The target is a Fic/DOC family protein from Bacillaceae, possibly a single domain of it, and the starting binder is a 78-residue minibinder. Every structure and every outcome below was computed by a model, and none has been tested at the bench.

Target sequence: MHPVEKAAVLHSKFVNIHPFIDGNGRTARLLMNLELFKSGYLPIIIEKEHRSEYYRVLDIAEVSGNYDPFANFLANYEEQELTRYNQLLQRERSVNKLDL
Starting binder sequence: SIEDEINRYKVILYYRLLAEAVDLMKSPDPYIRKIAEAAYKELEYYTDKKARETFEKFPELKKEFEEIKKEAEKVINQ

The predicted pose of the binder on its target:
Amino acid sequence: MHPVEKAAVLHSKFVNIHPFIDGNGRTARLLMNLELFKSGYLPIIIEKEHRSEYYRVLDIAEVSGNYDPFANFLANYEEQELTRYNQLLQRERSVNKLDL
Amino acid sequence: SIEDEINRYKVILYYRLLAEAVDLMKSPDPYIRKIAEAAYKELEYYTDKKARETFEKFPELKKEFEEIKKEAEKVINQ
């Protein structure tokens, strides 16, 4: 299983069990991020503007057992950071070449 | 350099995750505390490994890491 898919499934299953009255979401995100971190991915901090989509895809996973929307949400978050990162590095390398 | 700033940003993300773990270690739920403590210890280990070169370039980040570890030890030993 792809690490991002594994993280999504772990998070969703943890939340679905509801083993605690409070802190379930925070604990699930901590475990999700630990799995991503160990696999070489950046931690995902879900900012306010993305929270509605996060809860929507998480609800789909809980109700239907279909984890694909949540896994895709996480993968898109990671891809956006990687794309920005690569663009910044390419710009720096081009500037350094011109200085020769 | 942009690469150095990206690496600095990565370490700041790691610290947000460590801080979240430390806060969950203070949970009134003993099961959450145990999970958070285990997660914290793994996060601490991987942060140290991943950030070694970045700490050389940004010593203030190393100082913050040591402060996080000190707070975590207090919480663990309560």

## Design 1: Leu17, Ala21 and Ala39

This design made three changes to the binder: lysine in place of Leu17, glycine in place of Ala21 and valine in place of Ala39. The verdict on the trio was strongly reduced predicted binding, so the starting binder remained the running best. Leu17 and Ala21 sit on helix 1, Ala39 on helix 2. Leu17 had lain against the target's Asn33 and Pro43, while both alanines had touched its Leu30. The model could not place the new binder reliably, so there were no new contacts to read. A likely contributor is lysine's charge, which suits a largely nonpolar spot poorly, but the three changes cannot be separated.

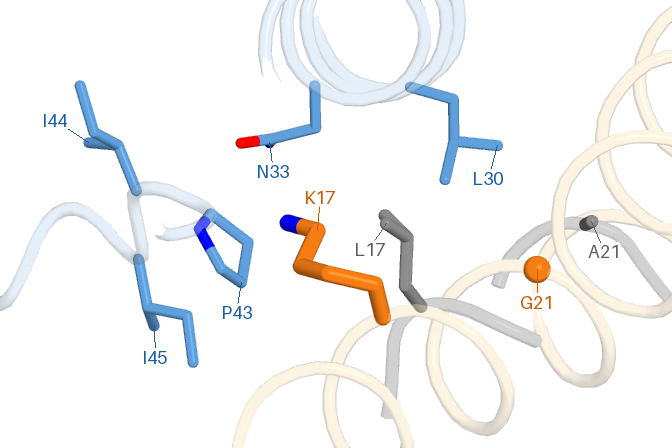
Lysine in place of Leu17 and glycine in place of Ala21 (old side chains gray, new ones orange), near the target's Leu30, Asn33, Pro43, Ile44 and Ile45 (blue). In every panel, a dashed line is a polar contact in that particular model; a bond that most other predictions lack is treated as absent in the text.

## Design 2: Leu13, Tyr14 and Arg16

Three neighbors on helix 1 changed together: phenylalanine in place of Leu13, leucine in place of Tyr14 and tyrosine in place of Arg16. Think of this set as a downgrade to predicted binding; it was not carried forward. Phe13 gained a firmer hold on the target's Pro43, and Tyr9 reached Leu42. Against that, Leu14 kept Phe37 but lost Pro43, and Tyr16 kept Ile45 but lost the salt bridge to Glu47. Lys10, Leu17 and Glu42 each lost a contact too. One plausible reason is that uncharged tyrosine could not replace arginine's attraction to Glu47.

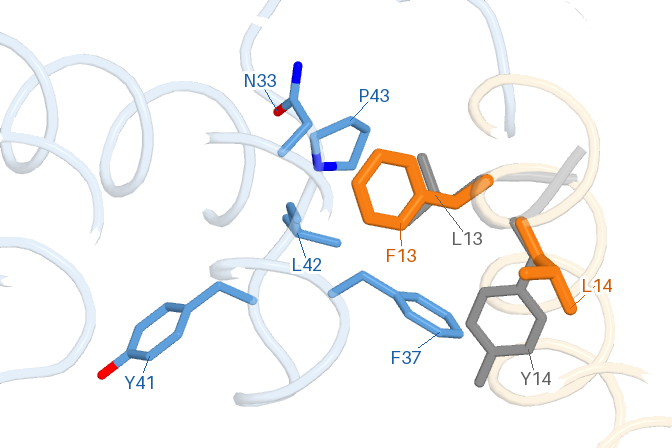
Phenylalanine in place of Leu13 and leucine in place of Tyr14, with the old binder laid onto the new pose, near the target's Asn33, Phe37, Tyr41, Leu42 and Pro43.

## Design 3: Tyr46

A single change on helix 2 put arginine in place of Tyr46. Relative to the running best, predicted binding stayed about the same, and the running best was kept. Tyr46 had rested on the target's Phe37 and Lys38, and Arg46 did likewise. The binder's Glu42 lost its salt bridge with Lys38, perhaps because a second positive charge had arrived nearby. Losing that bridge carried no clear predicted cost.

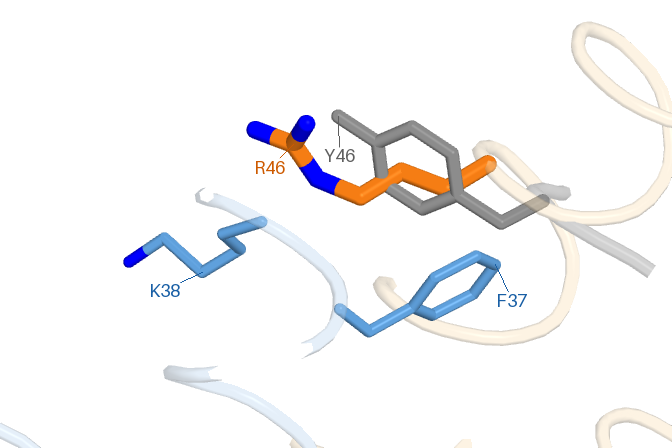
Arginine in place of Tyr46, near the target's Phe37 and Lys38.

## Design 4: Ala21, Glu42 and Leu43

Here glycine took the place of Ala21 on helix 1, while helix 2 received glutamine in place of Glu42 and glutamate in place of Leu43. The entry for this combination listed its predicted effect on binding as strongly unfavorable, and it was set aside. Before the changes, Ala21 touched the target's Leu30, Glu42 met Leu34 and Lys38 with a salt bridge to the latter, and Leu43 sat against Leu34 and Phe37. No reliable pose emerged afterwards. Placing a negative charge where Leu43 had met two nonpolar residues probably hurt, though the share of each change is unknown.

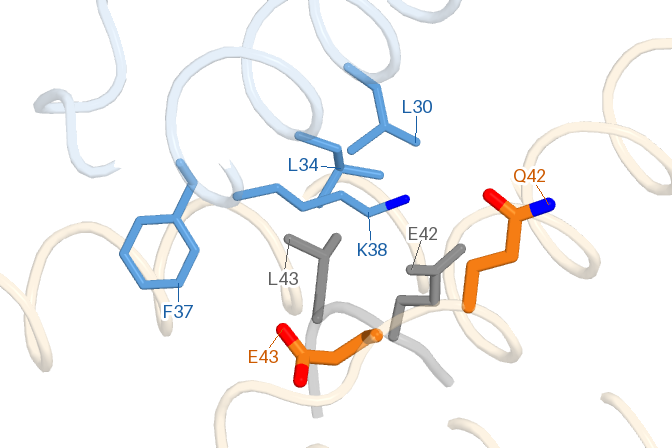
Glutamate in place of Leu43 and glutamine in place of Glu42, near the target's Leu30, Leu34, Phe37 and Lys38.

## Design 5: Arg16 and Glu20

On helix 1, asparagine stood in place of Arg16 and aspartate in place of Glu20. The verdict on the pair was roughly unchanged predicted binding, so the running best stood. Asn16 kept only a faint touch on the target's Ile45 and lost the salt bridge to Glu47. Asp20, still negatively charged, kept its salt bridge with Arg26. Elsewhere, Asp29 met Ile21, and the side chain of Lys50 formed a hydrogen bond to the backbone of Phe37. Those gains may have offset the loss at position 16.

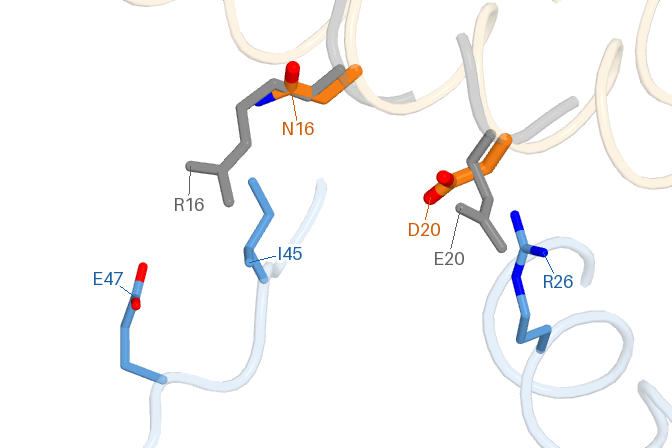
Asparagine in place of Arg16 and aspartate in place of Glu20, near the target's Arg26, Ile45 and Glu47.

## Design 6: Tyr14 and Asp29

This design placed phenylalanine in place of Tyr14 on helix 1 and histidine in place of Asp29 in the loop between the helices. Think of the pair as a downgrade to predicted binding; neither change was kept. The binder's Phe14 still met the target's Phe37 but no longer Pro43. His29 traded Phe20 for Ile21, and Tyr31 and Ile32 picked up new contacts nearby. The gains did not translate into a better prediction. Phenylalanine lacks tyrosine's hydroxyl, which may matter here, but the histidine could equally be responsible.

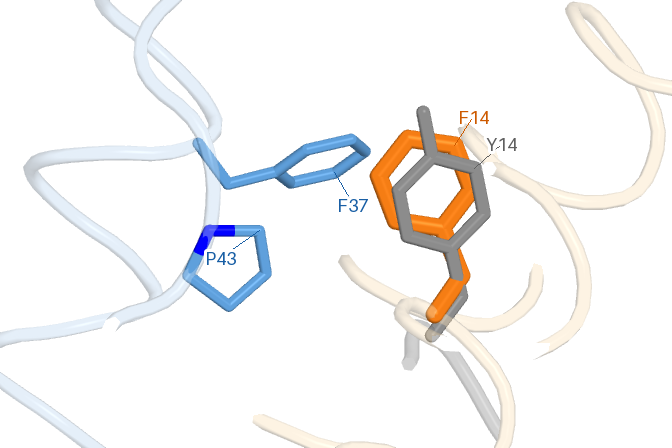
Phenylalanine in place of Tyr14, near the target's Phe37 and Pro43.

## Design 7: Glu3 and Asn7

Both changes fell near the start of helix 1: alanine in place of Glu3 and arginine in place of Asn7. Relative to the running best, predicted binding held about level, and the running best did not change. Glu3 had touched the target's Leu89, and its backbone had hydrogen-bonded to Glu92; Ala3 barely reached either residue. Position 7 had no steady contact before or after. The simplest inference is that these contacts at the helix's start contributed little.

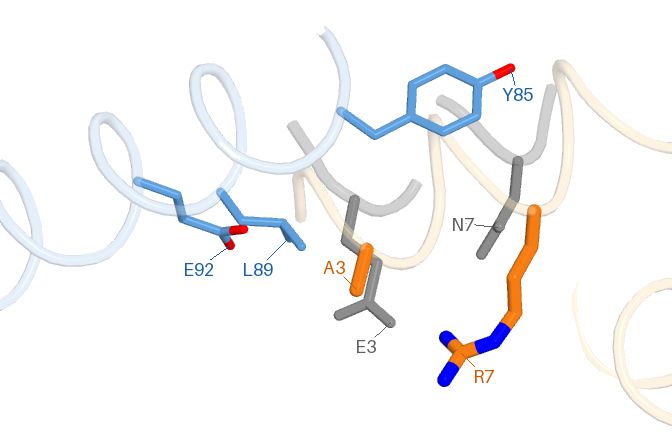
Alanine in place of Glu3 and arginine in place of Asn7, near the target's Tyr85, Leu89 and Glu92.

## Design 8: Ile6 and Leu17

Helix 1 took proline in place of Ile6 and methionine in place of Leu17. The entry for the pair listed its predicted effect on binding as null, near enough, so it was not adopted. Pro6 kept all three of Ile6's partners on the target, Tyr85, Leu88 and Leu89. Met17 held Asn33 and Pro43 and added Phe37. Both replacements are nonpolar, as the originals were, which fits the preserved contacts.

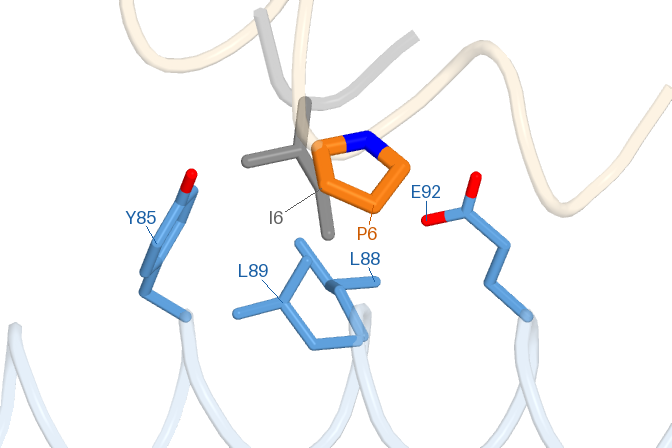
Proline in place of Ile6, near the target's Tyr85, Leu88, Leu89 and Glu92.

## Design 9: Leu43

One change on helix 2 put isoleucine in place of Leu43. The verdict was improved predicted binding, and this design became the running best. Leu43 had met the target's Leu34 and Phe37, whereas Ile43 met only Phe37. On helix 1, Leu13 gained a contact with Leu42. Isoleucine is as nonpolar as leucine but differently shaped, so a better fit is possible, though the contacts alone do not explain the gain.

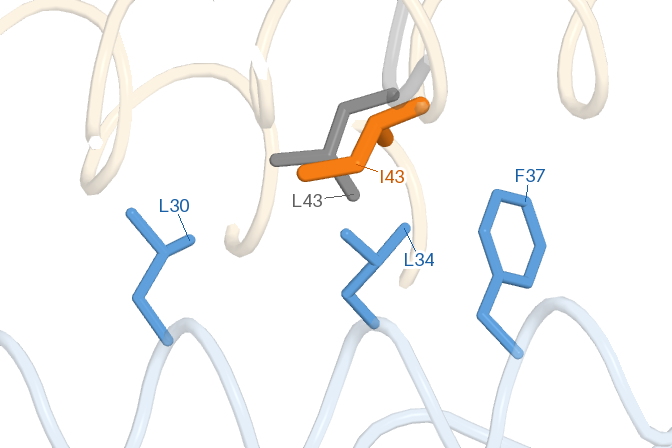
Isoleucine in place of Leu43, near the target's Leu30, Leu34 and Phe37.

## Design 10: Lys50

Starting from the binder with Ile43, this design put leucine in place of Lys50 on helix 2. Think of it as a large downgrade to predicted binding; Lys50 stayed. Leu50 still lay against the target's Phe37, as the lysine had, and Leu13 gained Pro43. Ile2 lost Arg93 and Glu42 lost Leu34. These modest shifts do not account for so large a drop, and the contact at position 50 itself gives no explanation.

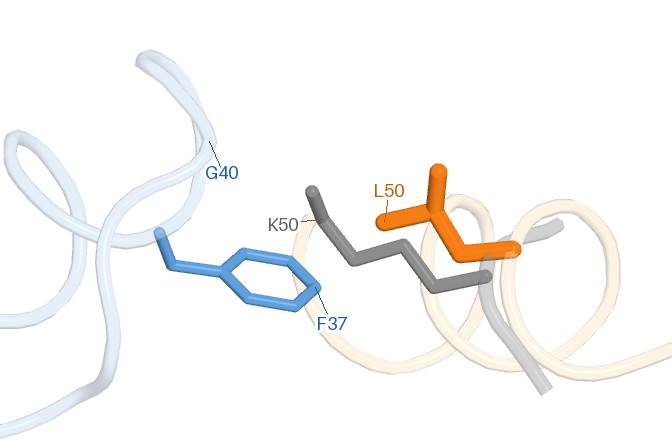
Leucine in place of Lys50, near the target's Phe37 and Gly40.

## Design 11: Glu5, Tyr14 and Asp23

Three changes were spread along helix 1: serine in place of Glu5, asparagine in place of Tyr14 and glycine in place of Asp23. Relative to the running best, predicted binding deteriorated sharply, and all three were dropped. Glu5 had only brushed the target's Tyr85 and Leu89, Tyr14 had rested on Phe37 and Pro43, and Asp23 had formed a salt bridge with Arg26. The new pose was too uncertain to read. Removing an aromatic ring and a charge that both had partners is a reasonable suspicion, not a proven cause.

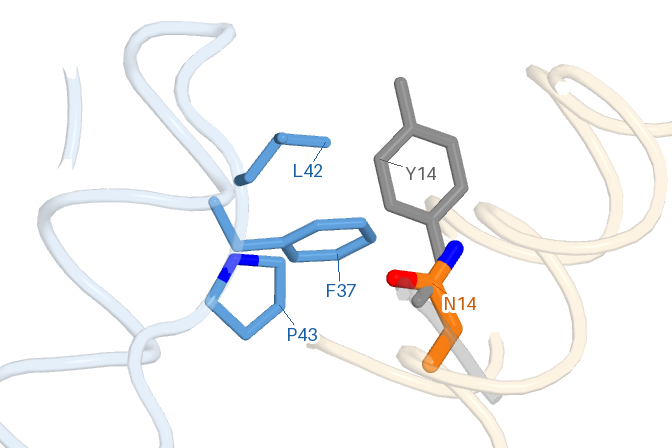
Asparagine in place of Tyr14, near the target's Phe37, Leu42 and Pro43.

## Design 12: Glu5 and Arg16

Helix 1 received valine in place of Glu5 and glutamine in place of Arg16. The entry for the pair listed its predicted effect on binding as unfavorable, and the running best was retained. Val5 had no steady contact. Gln16 stayed on the target's Ile45 but gave up the salt bridge to Glu47, as expected for an uncharged side chain. Ile2 exchanged Arg93 for Leu88 and a backbone hydrogen bond to Glu92. The lost charge pair may explain the decline, but Val5 came with it.

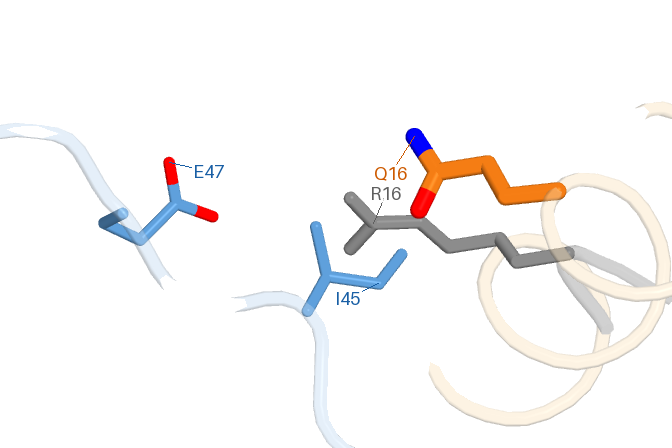
Glutamine in place of Arg16, near the target's Ile45 and Glu47.

## Design 13: Leu17 and Tyr46

This design combined phenylalanine in place of Leu17 on helix 1 with arginine in place of Tyr46 on helix 2. The verdict on the pair was improved predicted binding, and both changes were carried forward. Leu17 had touched the target's Asn33 and Pro43; Phe17 reached those two plus Leu30, Leu34 and Phe37. Arg46 again lay on Phe37 and Lys38, and Glu42 again lost its salt bridge with Lys38. Because the arginine alone had been roughly neutral in an earlier background, the larger nonpolar ring at position 17 is the likelier source of the gain.

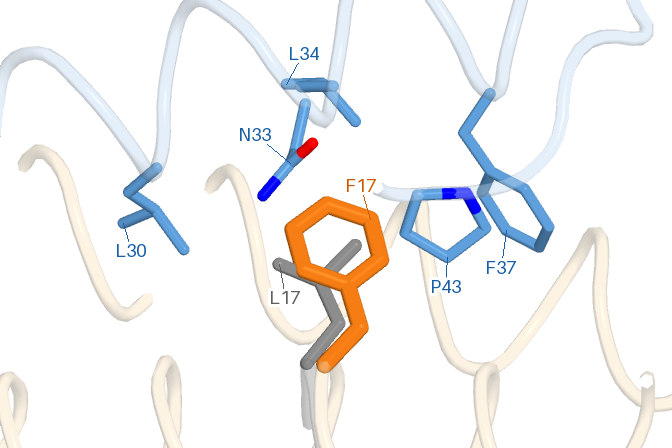
Phenylalanine in place of Leu17, near the target's Leu30, Asn33, Leu34, Phe37 and Pro43.

## Design 14: Glu5

With Phe17 and Arg46 now in the binder, a single change put methionine in place of Glu5 on helix 1. Think of it as a neutral change for predicted binding, more or less; Glu5 was kept. The backbone at position 5 held its hydrogen bond to the target's Tyr85, while the side chain's contact with Leu89 disappeared. A backbone bond need not depend on the side chain, which fits the flat result.

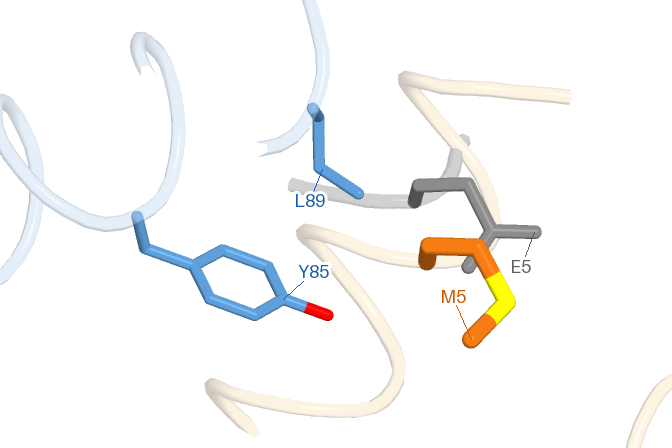
Methionine in place of Glu5, near the target's Tyr85 and Leu89.

## Design 15: Tyr9, Phe17 and Leu24

Helix 1 changed at three points: valine in place of Tyr9, lysine in place of Phe17 and glutamate in place of Leu24. Relative to the running best, predicted binding deteriorated greatly, and none of the three was kept. Tyr9 had hydrogen-bonded to the target's Glu81 and touched Tyr85, Phe17 had its five partners, and Leu24 had met Arg26 and Leu30. No trustworthy pose replaced these contacts. Swapping a large nonpolar ring for a charged chain at position 17 probably contributed, but the trio cannot be untangled.

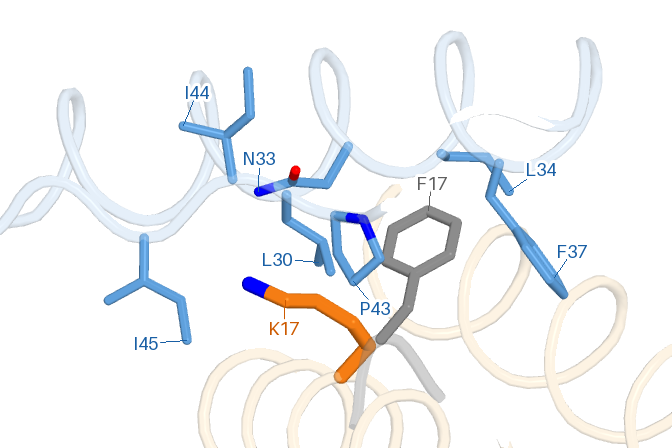
Lysine in place of Phe17, near the target's Leu30, Asn33, Leu34, Phe37, Pro43, Ile44 and Ile45.

## Design 16: Ile6 and Lys50

Methionine went in place of Ile6 on helix 1, and glutamate in place of Lys50 on helix 2. The entry for the pair listed its predicted effect on binding as strongly unfavorable, so the running best stood. Met6 kept the target's Tyr85, with an added backbone hydrogen bond, but lost Asn86. Glu50 lost its contact with Phe37, and Glu20 lost its salt bridge with Arg26. Reversing the charge at position 50 may be the greater problem, though this design does not isolate it.

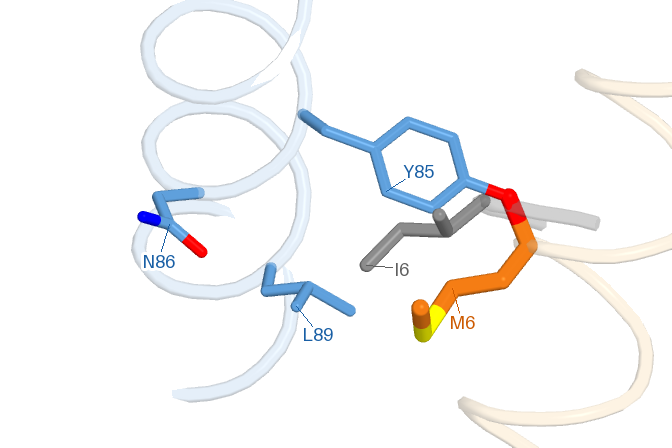
Methionine in place of Ile6, near the target's Tyr85, Asn86 and Leu89.

## Design 17: Ile6, Glu20 and Tyr31

This design put glutamine in place of both Ile6 and Glu20 on helix 1, and glutamate in place of Tyr31 on helix 2. The verdict on the trio was improved predicted binding, and it became the running best. Gln6 exchanged contacts with the target's Tyr85 and Asn86 for a hydrogen bond to Asn86. Gln20 gave up the salt bridge with Arg26 but hydrogen-bonded to Asn33 and touched Ile45. Glu31 stayed on Phe20. Polar glutamine suits polar asparagine, a plausible reason for the gain, but no single change can claim it.

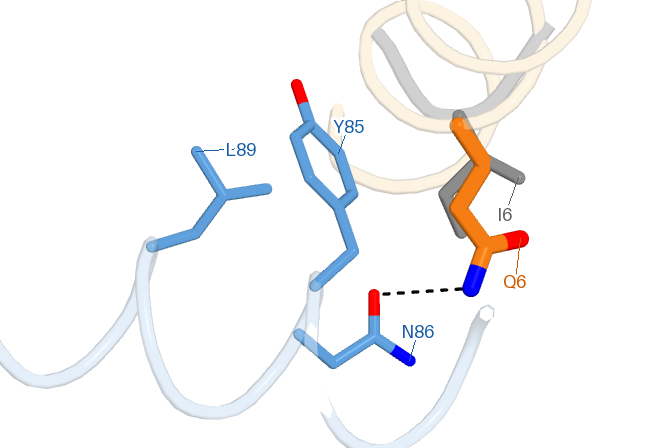
Glutamine in place of Ile6, near the target's Tyr85, Asn86 and Leu89.

## Design 18: Arg16 and Arg46

Two arginines were replaced: glycine in place of Arg16 on helix 1 and leucine in place of Arg46 on helix 2. Think of the pair as a downgrade to predicted binding; both arginines stayed. Gly16 had no steady contact, so the touch on the target's Ile45 and the salt bridge to Glu47 were gone. Leu46 still met Phe37 and Lys38, and Gln20 gained Leu30. Glycine has no side chain with which to replace arginine's contacts, which probably mattered, but leucine's part remains open.

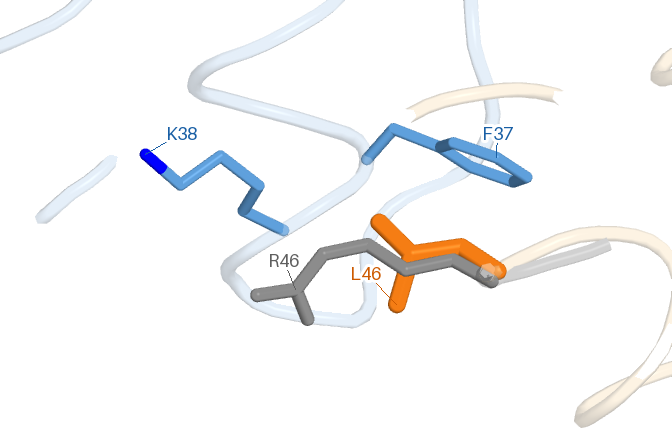
Leucine in place of Arg46, near the target's Phe37 and Lys38.

## Design 19: Leu13, Ala36 and Arg46

The changes here were valine in place of Leu13 on helix 1, with methionine in place of Ala36 and tyrosine in place of Arg46 on helix 2. Relative to the running best, predicted binding deteriorated markedly, and the running best was left intact. Val13 barely touched the target's Leu42 and Pro43. Met36 gained Leu30 and Leu31, Tyr46 kept Phe37 and Lys38, and Glu42 regained its salt bridge with Lys38. Gln20, however, lost its hydrogen bond to Asn33, and Ala39 lost Leu30. The bulkier Met36 may have disturbed the fit, but the contacts do not settle it.

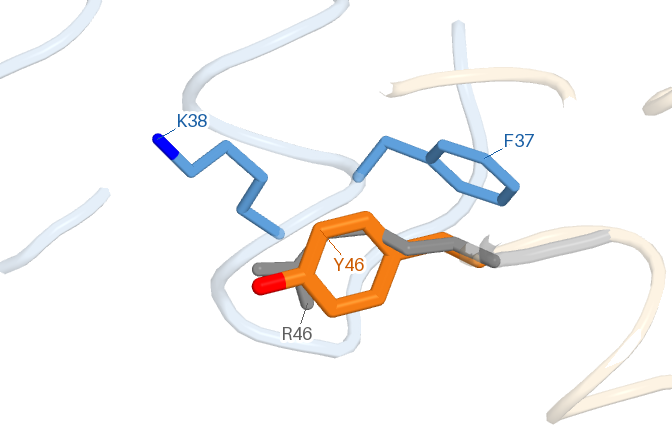
Tyrosine in place of Arg46, near the target's Phe37 and Lys38.

## The final binder

The best binder overall was the one from Design 17, carrying Gln6, Phe17, Gln20, Glu31, Ile43 and Arg46. Its predicted improvement over the start was large.

Final binder sequence: SIEDEQNRYKVILYYRFLAQAVDLMKSPDPEIRKIAEAAYKEIEYRTDKKARETFEKFPELKKEFEEIKKEAEKVINQ

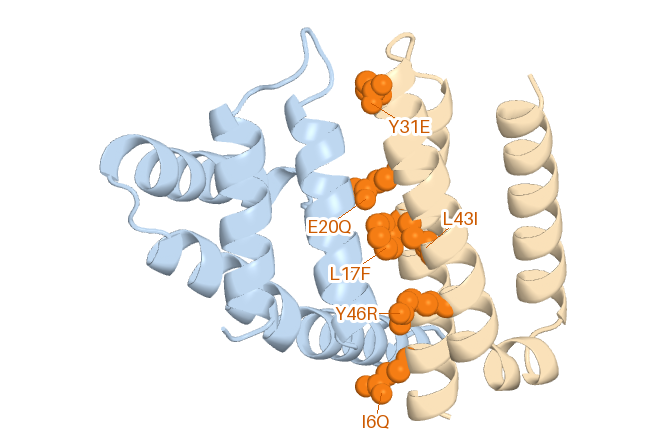
The whole final complex, with the target in pale blue, the binder in pale orange and the side chains that differ from the start as orange spheres.

## What this target wants from a binder

The predictions favor a nonpolar core. Position 17 faces the target's Leu30, Leu34, Phe37 and Pro43, and a large nonpolar side chain, phenylalanine above all, looks best there. Lysine appeared at that position only in designs that fell far behind. Position 43, against Phe37, favored isoleucine over leucine, a result from a single change; glutamate there came only within a failing combination.

Around the core, keeping Tyr14 against Phe37 and Pro43 seems prudent, since leucine, phenylalanine and asparagine each arrived in weaker designs, always with other changes. Lys50 deserves particular care: leucine alone was predicted to be costly, and glutamate came with a similar drop. Keeping small Ala21 near Leu30 is also sensible, as both designs with glycine there fell far behind.

At the charged edge, Arg16 can pair with Glu47. Tyrosine, glutamine and glycine accompanied losses, yet asparagine sat in a roughly neutral pair, so the arginine looks helpful rather than proven essential. Asp23 pairs with Arg26 and is worth keeping, on thinner evidence.

Other positions looked more forgiving. Arginine and tyrosine were nearly equivalent at position 46 when compared alone, and methionine was tolerated at position 5. Glutamine at positions 6 and 20 belonged to a successful trio, where it could hydrogen-bond to Asn86 and Asn33, though its separate worth is unknown. Overall, the predictions favor filling the nonpolar groove, matching charges at its rim, and avoiding charged side chains in the core.